The target is Chp02453, from Gammaproteobacteria.

Target sequence: MFRIYRDARFSNAKSPYKNWQGARLFHARRRQVPAPSFYIHLQPGESFVGAGLWHPEPDTQRKLRQFIFDNPGSWKAAAHDPKLHRKFAMDDSEKLVRAPRGFPNDFEFIDDLKHRNWAYLRHLDDAIMTGPRLRQTIEADLVVLAPFVDYLCAALDLEF

Starting binder sequence: ESITIRLNPEEYDKEDPEEAFKKVRDKFAEYDPTISEERRKEYDNFLRLALALSIKRGLGVELFMN

This is the structural model for those sequences.
């Protein structure tokens, strides 16, 4: 189960001594949380790189769904890039059972509108995490994720 | 318990990543002087990584550590 950041495991003080480190990288024009961003998580056995939008408000979800519907060619290029799909998996943990109302069932990406979080994730092996190629690996990952983040940011700029 | 430090892109000089590192490093040193040397080394390594990635792409960075 992917969690972009702020995974608070402090309830009941069950693991107050977990050793993890996280960094969220964000574009200057997005300051709200949650906002589209890259995330790097280093924790033995549980390291990952990802990017996207985690737990957006319902209004944000509706705007993103409308933007995808209005810009399906760009969505295909940004979210269904073969290079992205080979390395990353879209989080599908909180999908709607039925497609949201207001969109035709034969829309090419109707299944993508069922998401509530739009985030791609890739596990990092501990050998990579502790090895000399960590930075290069993450840099390559960010290049692959960047068009997806750009698409999400464009959709949110239209929230007015 | 967890430390959150945010650096917006306009708050650092892309040509001087060491200045950015020192600024954040000094904040951590003031915040928790009792941290073990081994854990501090891990923080410094991660901080350098995160800043290098964010500076290269002109991004802001928000750090979370436990």
């Amino acid at each position: 189960m992917f969690r972009i950041y702020r995974d608070a495991r402090f309830s009941n003080a069950k693991s107050p001594y977990k050793n993890w480190q996280g960094a969220r990288l964000f574009h200057a024009r997005r300051r709200q949380v949650p906002a589209p961003s890259f995330y790097i998580h280093l924790q033995p056995g549980e390291s990952f790189v990802g990017a996207g939008l985690w737990h957006p408000e319902p209004d944000t979800q509706r705007k993103l769904r409308q933007f995808i519907f209005d810009n399906p060619g760009s969505w295909k290029a940004a979210a269904h890039d073969p290079k992205l799909h080979r390395k990353f998996a879209m989080d599908d943990s909180e999908k709607l059972v039925r497609a949201p109302r207001g969109f035709p069932n034969d829309f090419e990406f109707i299944d993508d509108l069922k998401h509530r979080n739009w985030a791609y994730l890739r596990h990092l092996d501990d050998a990579i995490m502790t090895g000399p190629r960590l930075r290069q690996t993450i840099e390559a990952d960010l290049v692959v994720l960047a068009p997806f983040v750009d698409y999400l940011c464009a959709a949110l700029d239209l929230e007015f | 318990e967890s430390i959150t430090i945010r650096l917006n892109p306009e708050e650092y000089d892309k040509e001087d990543p060491e200045e950015a590192f020192k600024k954040v490093r000094d904040k951590f040193a003031e915040y928790d002087p009792t941290i073990s040397e081994e854990r501090r080394k891990e923080y410094d390594n991660f901080l350098r990584l995160a800043l290098a990635l964010s500076i290269k792409r002109g991004l802001g960075v928000e750090l979370f550590m436990n």

All structures and outcomes here are computed by a structural model, so they are plausible predictions that no measurement has confirmed.

## Trial 1

Binder Pro9, in the first helix, rests against target Ala28. What's the predicted binding verdict on Pro9 to Arg?

Result: Indifferent, with no real change, so the starting design remains the running best. The arginine finds no lasting partner, which suggests that the small contact with Ala28 is dispensable.

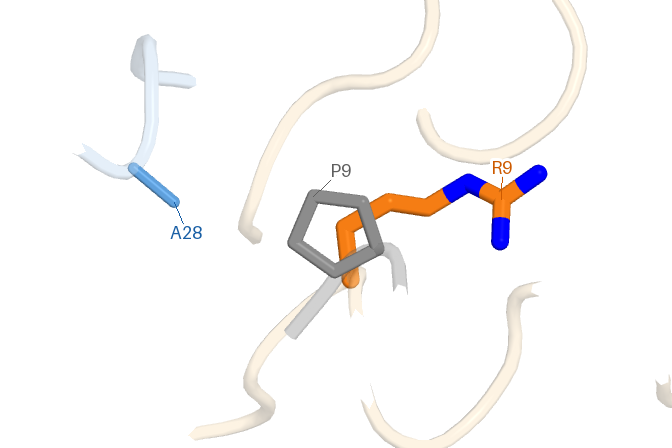
Pro9 to Arg beside target Ala28, with the old side chain gray, the new one orange and target residues blue. In every panel, a dashed line is a polar contact in that particular model; only those that persist from model to model count as bonds in the text.

## Trial 2

Binder Phe64, in the second strand, pairs its backbone with target Gly22 and lies against target Trp20, Arg24 and Tyr39. Would you keep the Phe64 to Trp variant or drop it?

Result: Either way; predicted binding doesn't shift, and Phe64 stays. Tryptophan holds the same partners and backbone hydrogen bond, so the larger ring seems to fit without adding much.

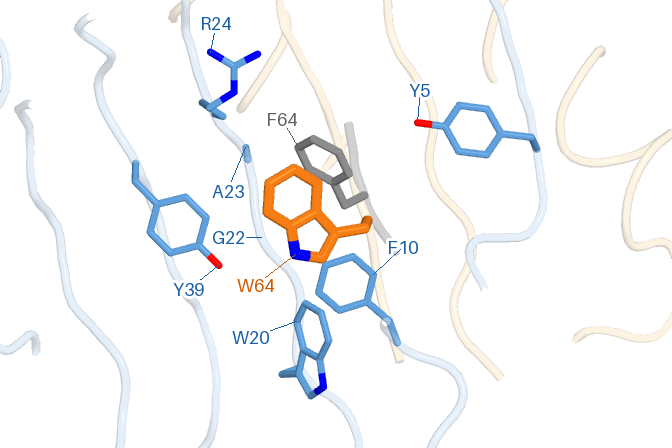
Phe64 to Trp among target Trp20, Gly22, Arg24 and Tyr39.

## Trial 3

In the binder's third helix, Arg39 touches target Asn19 and Arg57 touches target Leu142. How do Arg39 to Trp and Arg57 to Lys together affect predicted affinity?

Result: There is no discernible effect, and neither edit is kept. Trp39 lies against target Leu42, Pro44, Asp126 and Thr130, while Lys57 still reaches Leu142. Binder Leu53 loses target Ile138 and Leu142, so gains and losses may cancel.

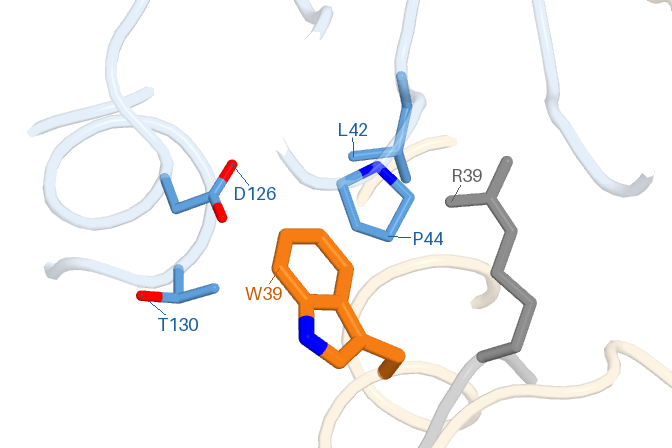
Arg39 to Trp near target Leu42, Pro44, Asp126 and Thr130, with the old binder laid onto the new pose.

## Trial 4

Binder Phe64 sits against target Trp20, Gly22, Arg24 and Tyr39. What's the modelled verdict on Phe64 to Tyr?

Result: Indifferent; the running best stands. Tyrosine keeps those neighbors and also reaches target Phe10. The site apparently accommodates a hydroxyl without rewarding it.

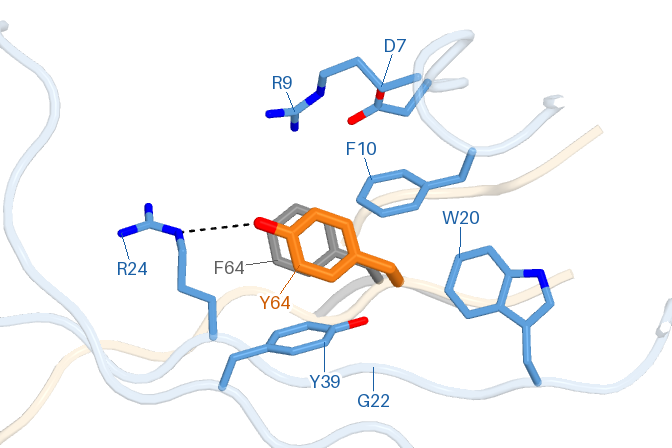
Phe64 to Tyr with target Phe10, Trp20, Gly22, Arg24 and Tyr39.

## Trial 5

On the third helix, binder Ala52 grazes target Arg135, and binder Leu53 meets target Ile138, Glu139 and Leu142. Would you keep or drop a variant with Ala52 to Ser and Leu53 to Val?

Result: Either way; computed binding holds level, and the edits are set aside. Ser52 hydrogen-bonds to Arg135, while the shorter Val53 leaves the target helix and touches target Leu25. The polar gain may offset the lost packing, or both may matter little.

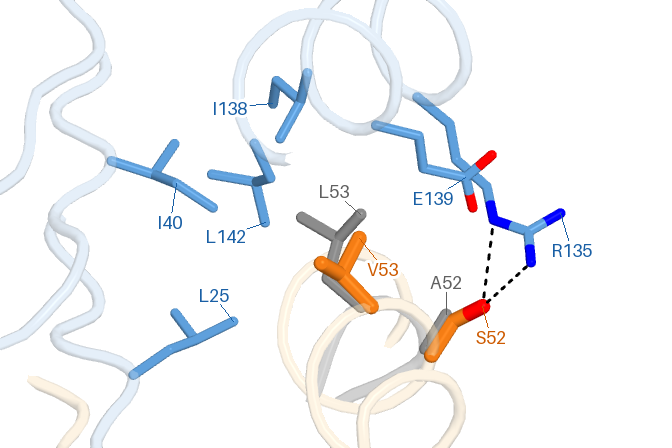
Leu53 to Val and Ala52 to Ser near target Leu25, Arg135, Ile138, Glu139 and Leu142.

## Trial 6

Binder Lys56, on the third helix, only brushes target Glu139, and binder Met65, on the second strand, lies against target Gln21. What do Lys56 to Asp and Met65 to Gln do to predicted affinity?

Result: Predicted affinity increases, and both edits enter the running best. Asp56 forms a salt bridge with target Arg135, although it sits near the like-charged Glu139. Gln65 keeps the contact with Gln21 and adds a hydrogen bond that methionine cannot readily supply. Better polar matching is the likely reason, but neither edit can be credited alone.

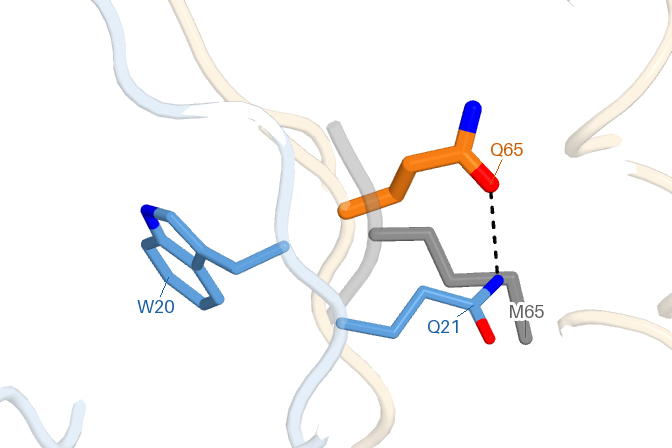
Met65 to Gln beside target Trp20 and Gln21.

## Trial 7

In the new running best, binder Phe64 touches target Met1, Trp20, Gly22, Arg24 and Tyr39. What's the predicted verdict on Phe64 to Leu?

Result: Indifferent, so phenylalanine remains. Leucine retains only Trp20 and Gly22, including the backbone bond to Gly22. The aromatic ring's wider reach therefore seems unnecessary.

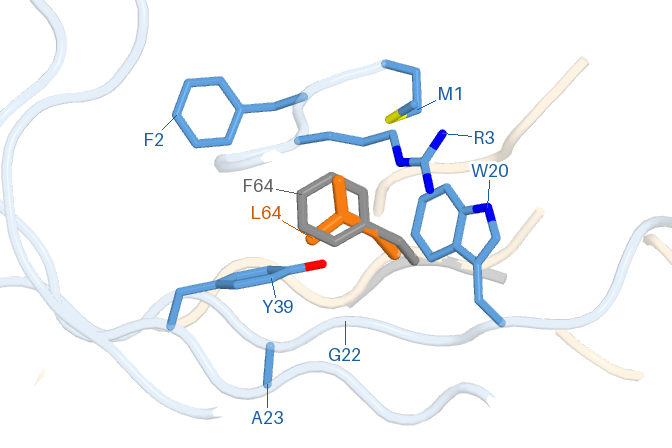
Phe64 to Leu near target Met1, Trp20, Gly22 and Tyr39.

## Trial 8

Binder Phe46, on the third helix, nestles among target Gln21, Gly22, Ala23, Ile40, Leu42 and Met129. Binder Ser54 skims target Leu25. Would you keep or drop Phe46 to Leu with Ser54 to Val?

Result: Drop it; predicted binding suffers. Leu46 no longer reaches Ala23 or Met129, and Val54 makes no persistent contact. An underfilled hydrophobic pocket is a reasonable explanation, though the valine may share the blame.

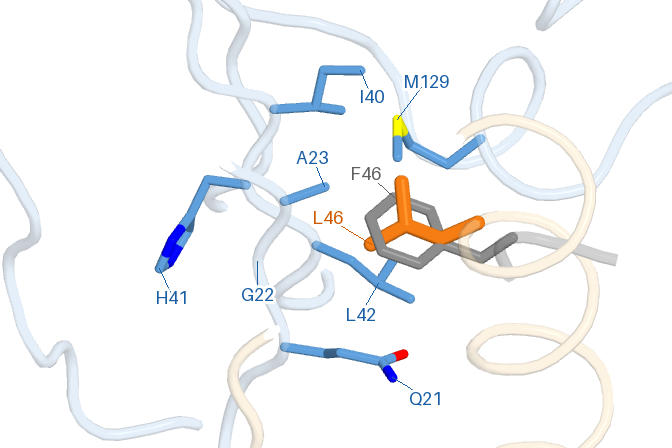
Phe46 to Leu among target Gln21, Gly22, Ala23, Ile40, Leu42 and Met129.

## Trial 9

Binder Glu10, in the first helix, forms a salt bridge with target Arg29, and binder Phe64 spans target Met1, Trp20, Gly22, Arg24 and Tyr39. How does modelled affinity respond to Glu10 to Tyr with Phe64 to Leu?

Result: It shows no discernible change, and neither edit carries forward. Tyr10 has no stable partner, and Leu64 again holds just Trp20 and Gly22. Since the leucine is neutral by itself, the salt bridge probably contributes little.

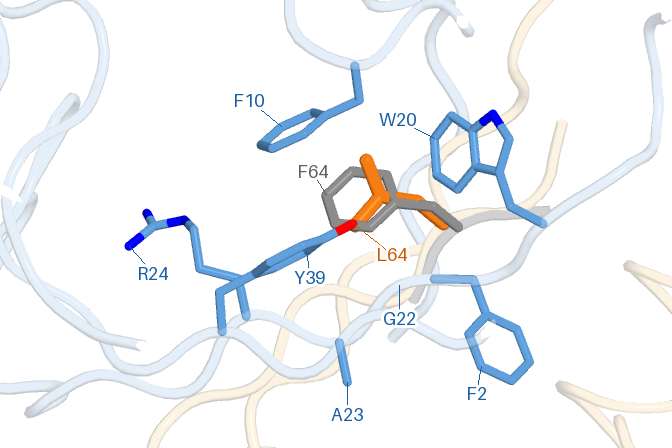
Phe64 to Leu with target Trp20, Gly22, Arg24 and Tyr39.

## Trial 10

Binder Glu1 has no regular contact with the target. Binder Leu59, in the loop before the second strand, touches target Leu25, Phe26, His27 and Phe38. What's the computed verdict on Glu1 to Ser with Leu59 to His?

Result: Indifferent; the running best is unchanged. Ser1 stays free, while His59 keeps Phe26 and Phe38. Its flat ring may suit these aromatic neighbors well enough to replace leucine.

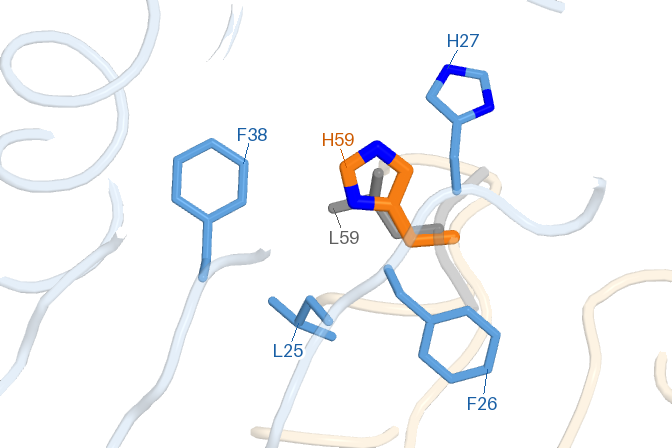
Leu59 to His beside target Leu25, Phe26, His27 and Phe38.

## Trial 11

Binder Val61, on the second strand, leans on target Leu25. Would you keep the Val61 to Ser variant or drop it?

Result: Either way; expected binding doesn't move, and valine stays. Serine only brushes target Arg24, Leu25 and Phe26. The backbone hydrogen bonds on either side may hold the strand well enough without this hydrophobic contact.

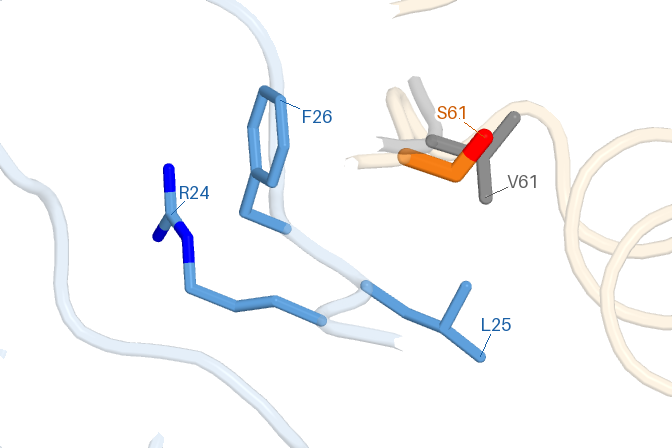
Val61 to Ser alongside target Arg24, Leu25 and Phe26.

## Trial 12

Binder Phe28, in the second helix, lightly touches target Gln21, and binder Arg57 now grazes target Glu139. What is the predicted effect on affinity of Phe28 to Val with Arg57 to Lys?

Result: Predicted affinity decreases, so both edits are discarded. Val28 is out of contact, Lys57 settles against Glu139, and binder Leu53 loses target Leu142, as it also does in neutral trials. These contacts explain little. Lys57 is tolerated in trial 3, so the smaller residue at 28 may be weakening the binder's own core, but it is not tested alone.

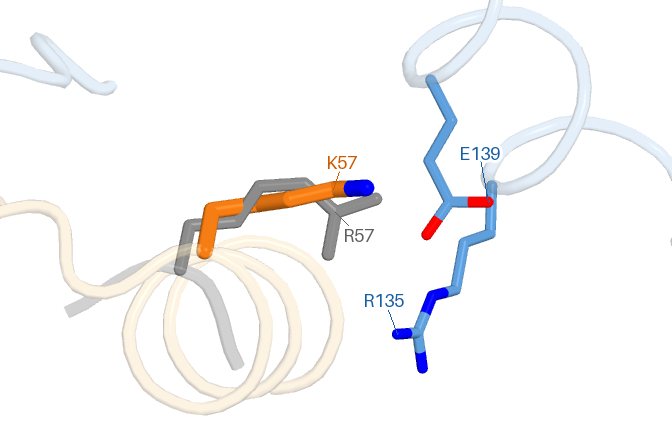
Arg57 to Lys near target Arg135 and Glu139.

## Trial 13

Binder Glu1 lacks a consistent partner, while binder Leu49, on the third helix, sits against target Leu134 and Arg135. What's the predicted verdict on Glu1 to Val with Leu49 to Val?

Result: Indifferent, and neither is adopted. Val1 just brushes target Arg6, and Val49 retains both of leucine's partners. A smaller hydrophobic side chain appears sufficient at 49.

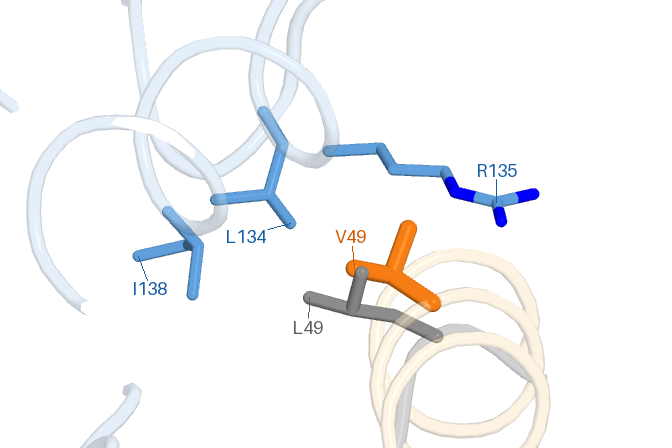
Leu49 to Val against target Leu134, Arg135 and Ile138.

## Trial 14

Binder Gly60 begins the second strand with a backbone hydrogen bond to target Phe26, and binder Glu1 is unengaged. Would you keep or drop Glu1 to Asp with Gly60 to Asp?

Result: Either way; modelled binding is steady, so the running best remains. Asp1 is also unengaged. Asp60 preserves the backbone bond and touches target Phe26 and Ala28, while binder Pro9 loses Ala28. The pairing apparently does not require glycine.

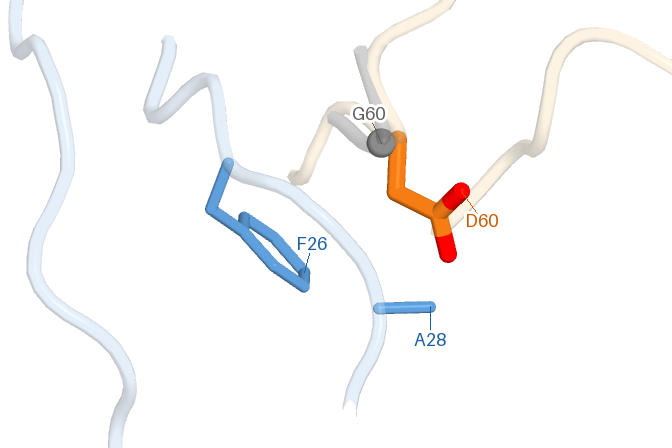
Gly60 to Asp next to target Phe26 and Ala28.

## Trial 15

Binder Ala50, on the third helix, makes faint contact with target Ala23 and Leu25. How does Ala50 to Gly affect computed affinity?

Result: There is no discernible effect, and alanine is retained. Glycine stays just within reach of the same residues, so the methyl group seems to add little. The binder gains contacts with target Phe2, Arg3 and Ile4 elsewhere, without a net benefit.

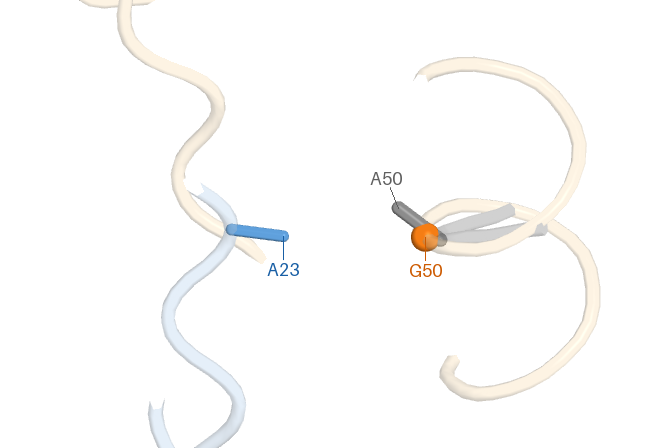
Ala50 to Gly facing target Ala23.

## Trial 16

Binder Tyr43, on the third helix, lies against target Gln21 and Leu42, and binder Glu1 has no fixed partner. What's the modelled verdict on Glu1 to Asp with Tyr43 to Leu?

Result: Indifferent; neither edit is taken up. Asp1 skims target Arg6 and Lys18. Leu43 keeps Gln21 but loses Leu42, and binder Arg39 gains a hydrogen bond to Gln21, which may compensate.

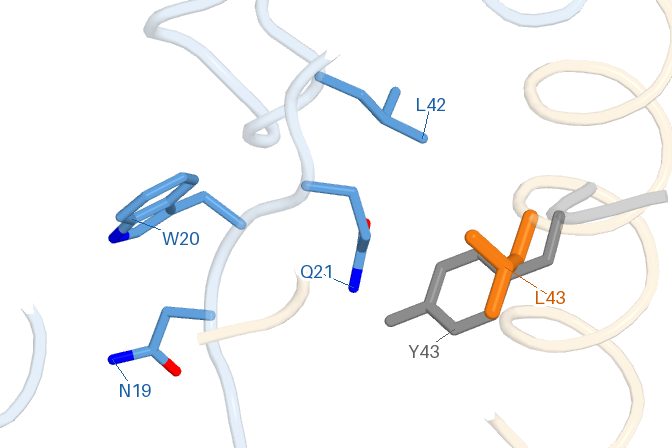
Tyr43 to Leu near target Asn19, Trp20, Gln21 and Leu42.

## Trial 17

Binder Glu42, also on the third helix, rests against target Thr130. Would you keep the Glu42 to Asn variant or drop it?

Result: Either way; predicted binding stays put, as does the running best. Asparagine still touches Thr130, suggesting that this contact needs neither the charge nor the length of glutamate.

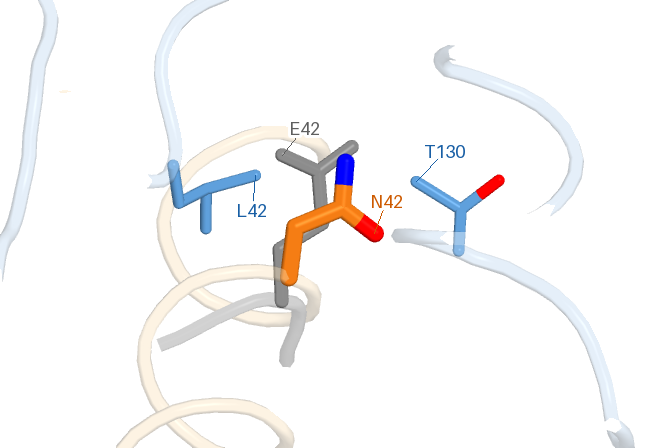
Glu42 to Asn with target Leu42 and Thr130.

## Trial 18

Binder Phe64 pairs with target Gly22 through its backbone, and its ring reaches target Met1, Trp20, Arg24 and Tyr39. What does Phe64 to Ile do to predicted affinity?

Result: Predicted affinity increases, and Ile64 joins the running best. It keeps the backbone bond and touches target Phe10, Trp20 and Gly22. Elsewhere, binder Glu1 gains a salt bridge with target Arg6, binder Thr4 a hydrogen bond to target Asp7, and binder Ile5 a contact with target Phe2.

Hydrophobicity alone cannot explain the gain, since Trp, Tyr and Leu are all neutral here, and Tyr also reaches Phe10. Unlike them, isoleucine branches at its beta carbon, a shape that favors strands. It may steady the second strand while letting the target's N-terminal segment settle against the binder.

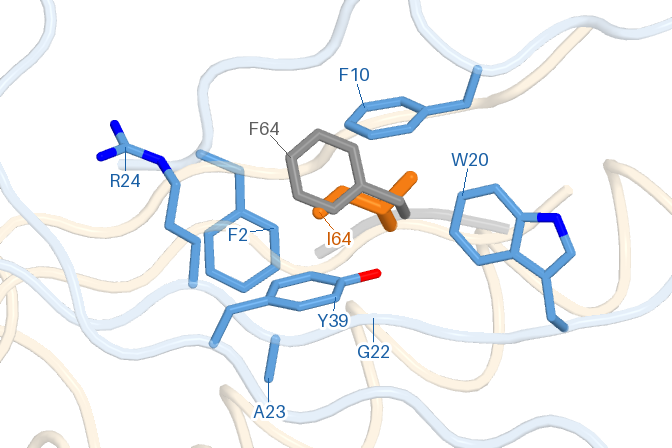
Phe64 to Ile among target Phe2, Phe10, Trp20 and Gly22.

## Trial 19

Binder Ser2, in the first strand, hydrogen-bonds to the backbone of target Asp7 through both its own backbone and its side chain. Binder Ala50 grazes target Ala23 and Leu25. What's the predicted verdict on Ser2 to Gln with Ala50 to Glu?

Result: Strongly unfavorable; predicted binding is much weaker, and both edits are rejected. Gln2 loses the bonds to Asp7 and touches target Trp20 instead, and binder Thr4 loses Asp7 too. Glu50 presses against Ala23, which binder Phe46 no longer reaches. Disrupted strand pairing, a charge crowded into a hydrophobic spot, or both could be responsible.

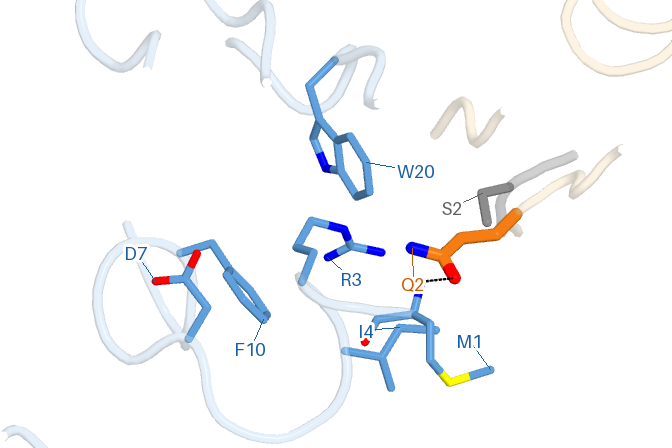
Ser2 to Gln near target Asp7, Phe10 and Trp20.

## What the target wants

The best design overall comes from trial 18 and carries Lys56 to Asp, Phe64 to Ile and Met65 to Gln. It is predicted to bind far better than the starting design, with a confidently modelled interface.

Final binder sequence: ESITIRLNPEEYDKEDPEEAFKKVRDKFAEYDPTISEERRKEYDNFLRLALALSIDRGLGVELIQN

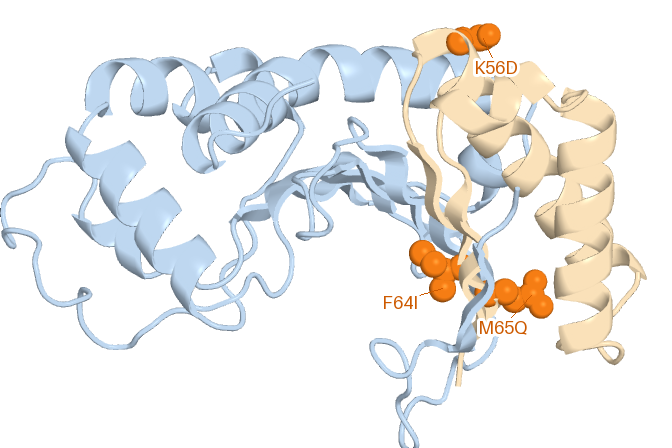
The whole final complex, with the target pale blue, the binder pale orange and the side chains that differ from the start as orange spheres.

The predictions favor a binder that pairs strands with the target. Binder positions 60, 62, 64 and 66 make backbone bonds to target Phe26, Arg24, Gly22 and Trp20, and binder Glu62 adds salt bridges to target Arg9 and Arg24. Isoleucine does best of the residues tried at 64. The binder's first strand pairs with target Arg3, Tyr5 and Asp7, with a small hydrogen-bonding serine at binder position 2.

Along the binder's third helix, the model favors a large aromatic at 46 for the pocket around target Ala23, Ile40, Leu42 and Met129. A small residue suits 50, and either leucine or valine serves at 49 and 53. An acid at 56 facing target Arg135 and an amide at 65 facing target Gln21 are favored as a pair. Binder positions 1, 9, 10, 42, 43 and 59 to 61 tolerate the substitutions tried.

The predictions argue against shrinking binder Phe46 or Phe28, lengthening Ser2, or putting a large charged residue at 50. Each warning comes from a pair of edits, so the individual blame remains an inference.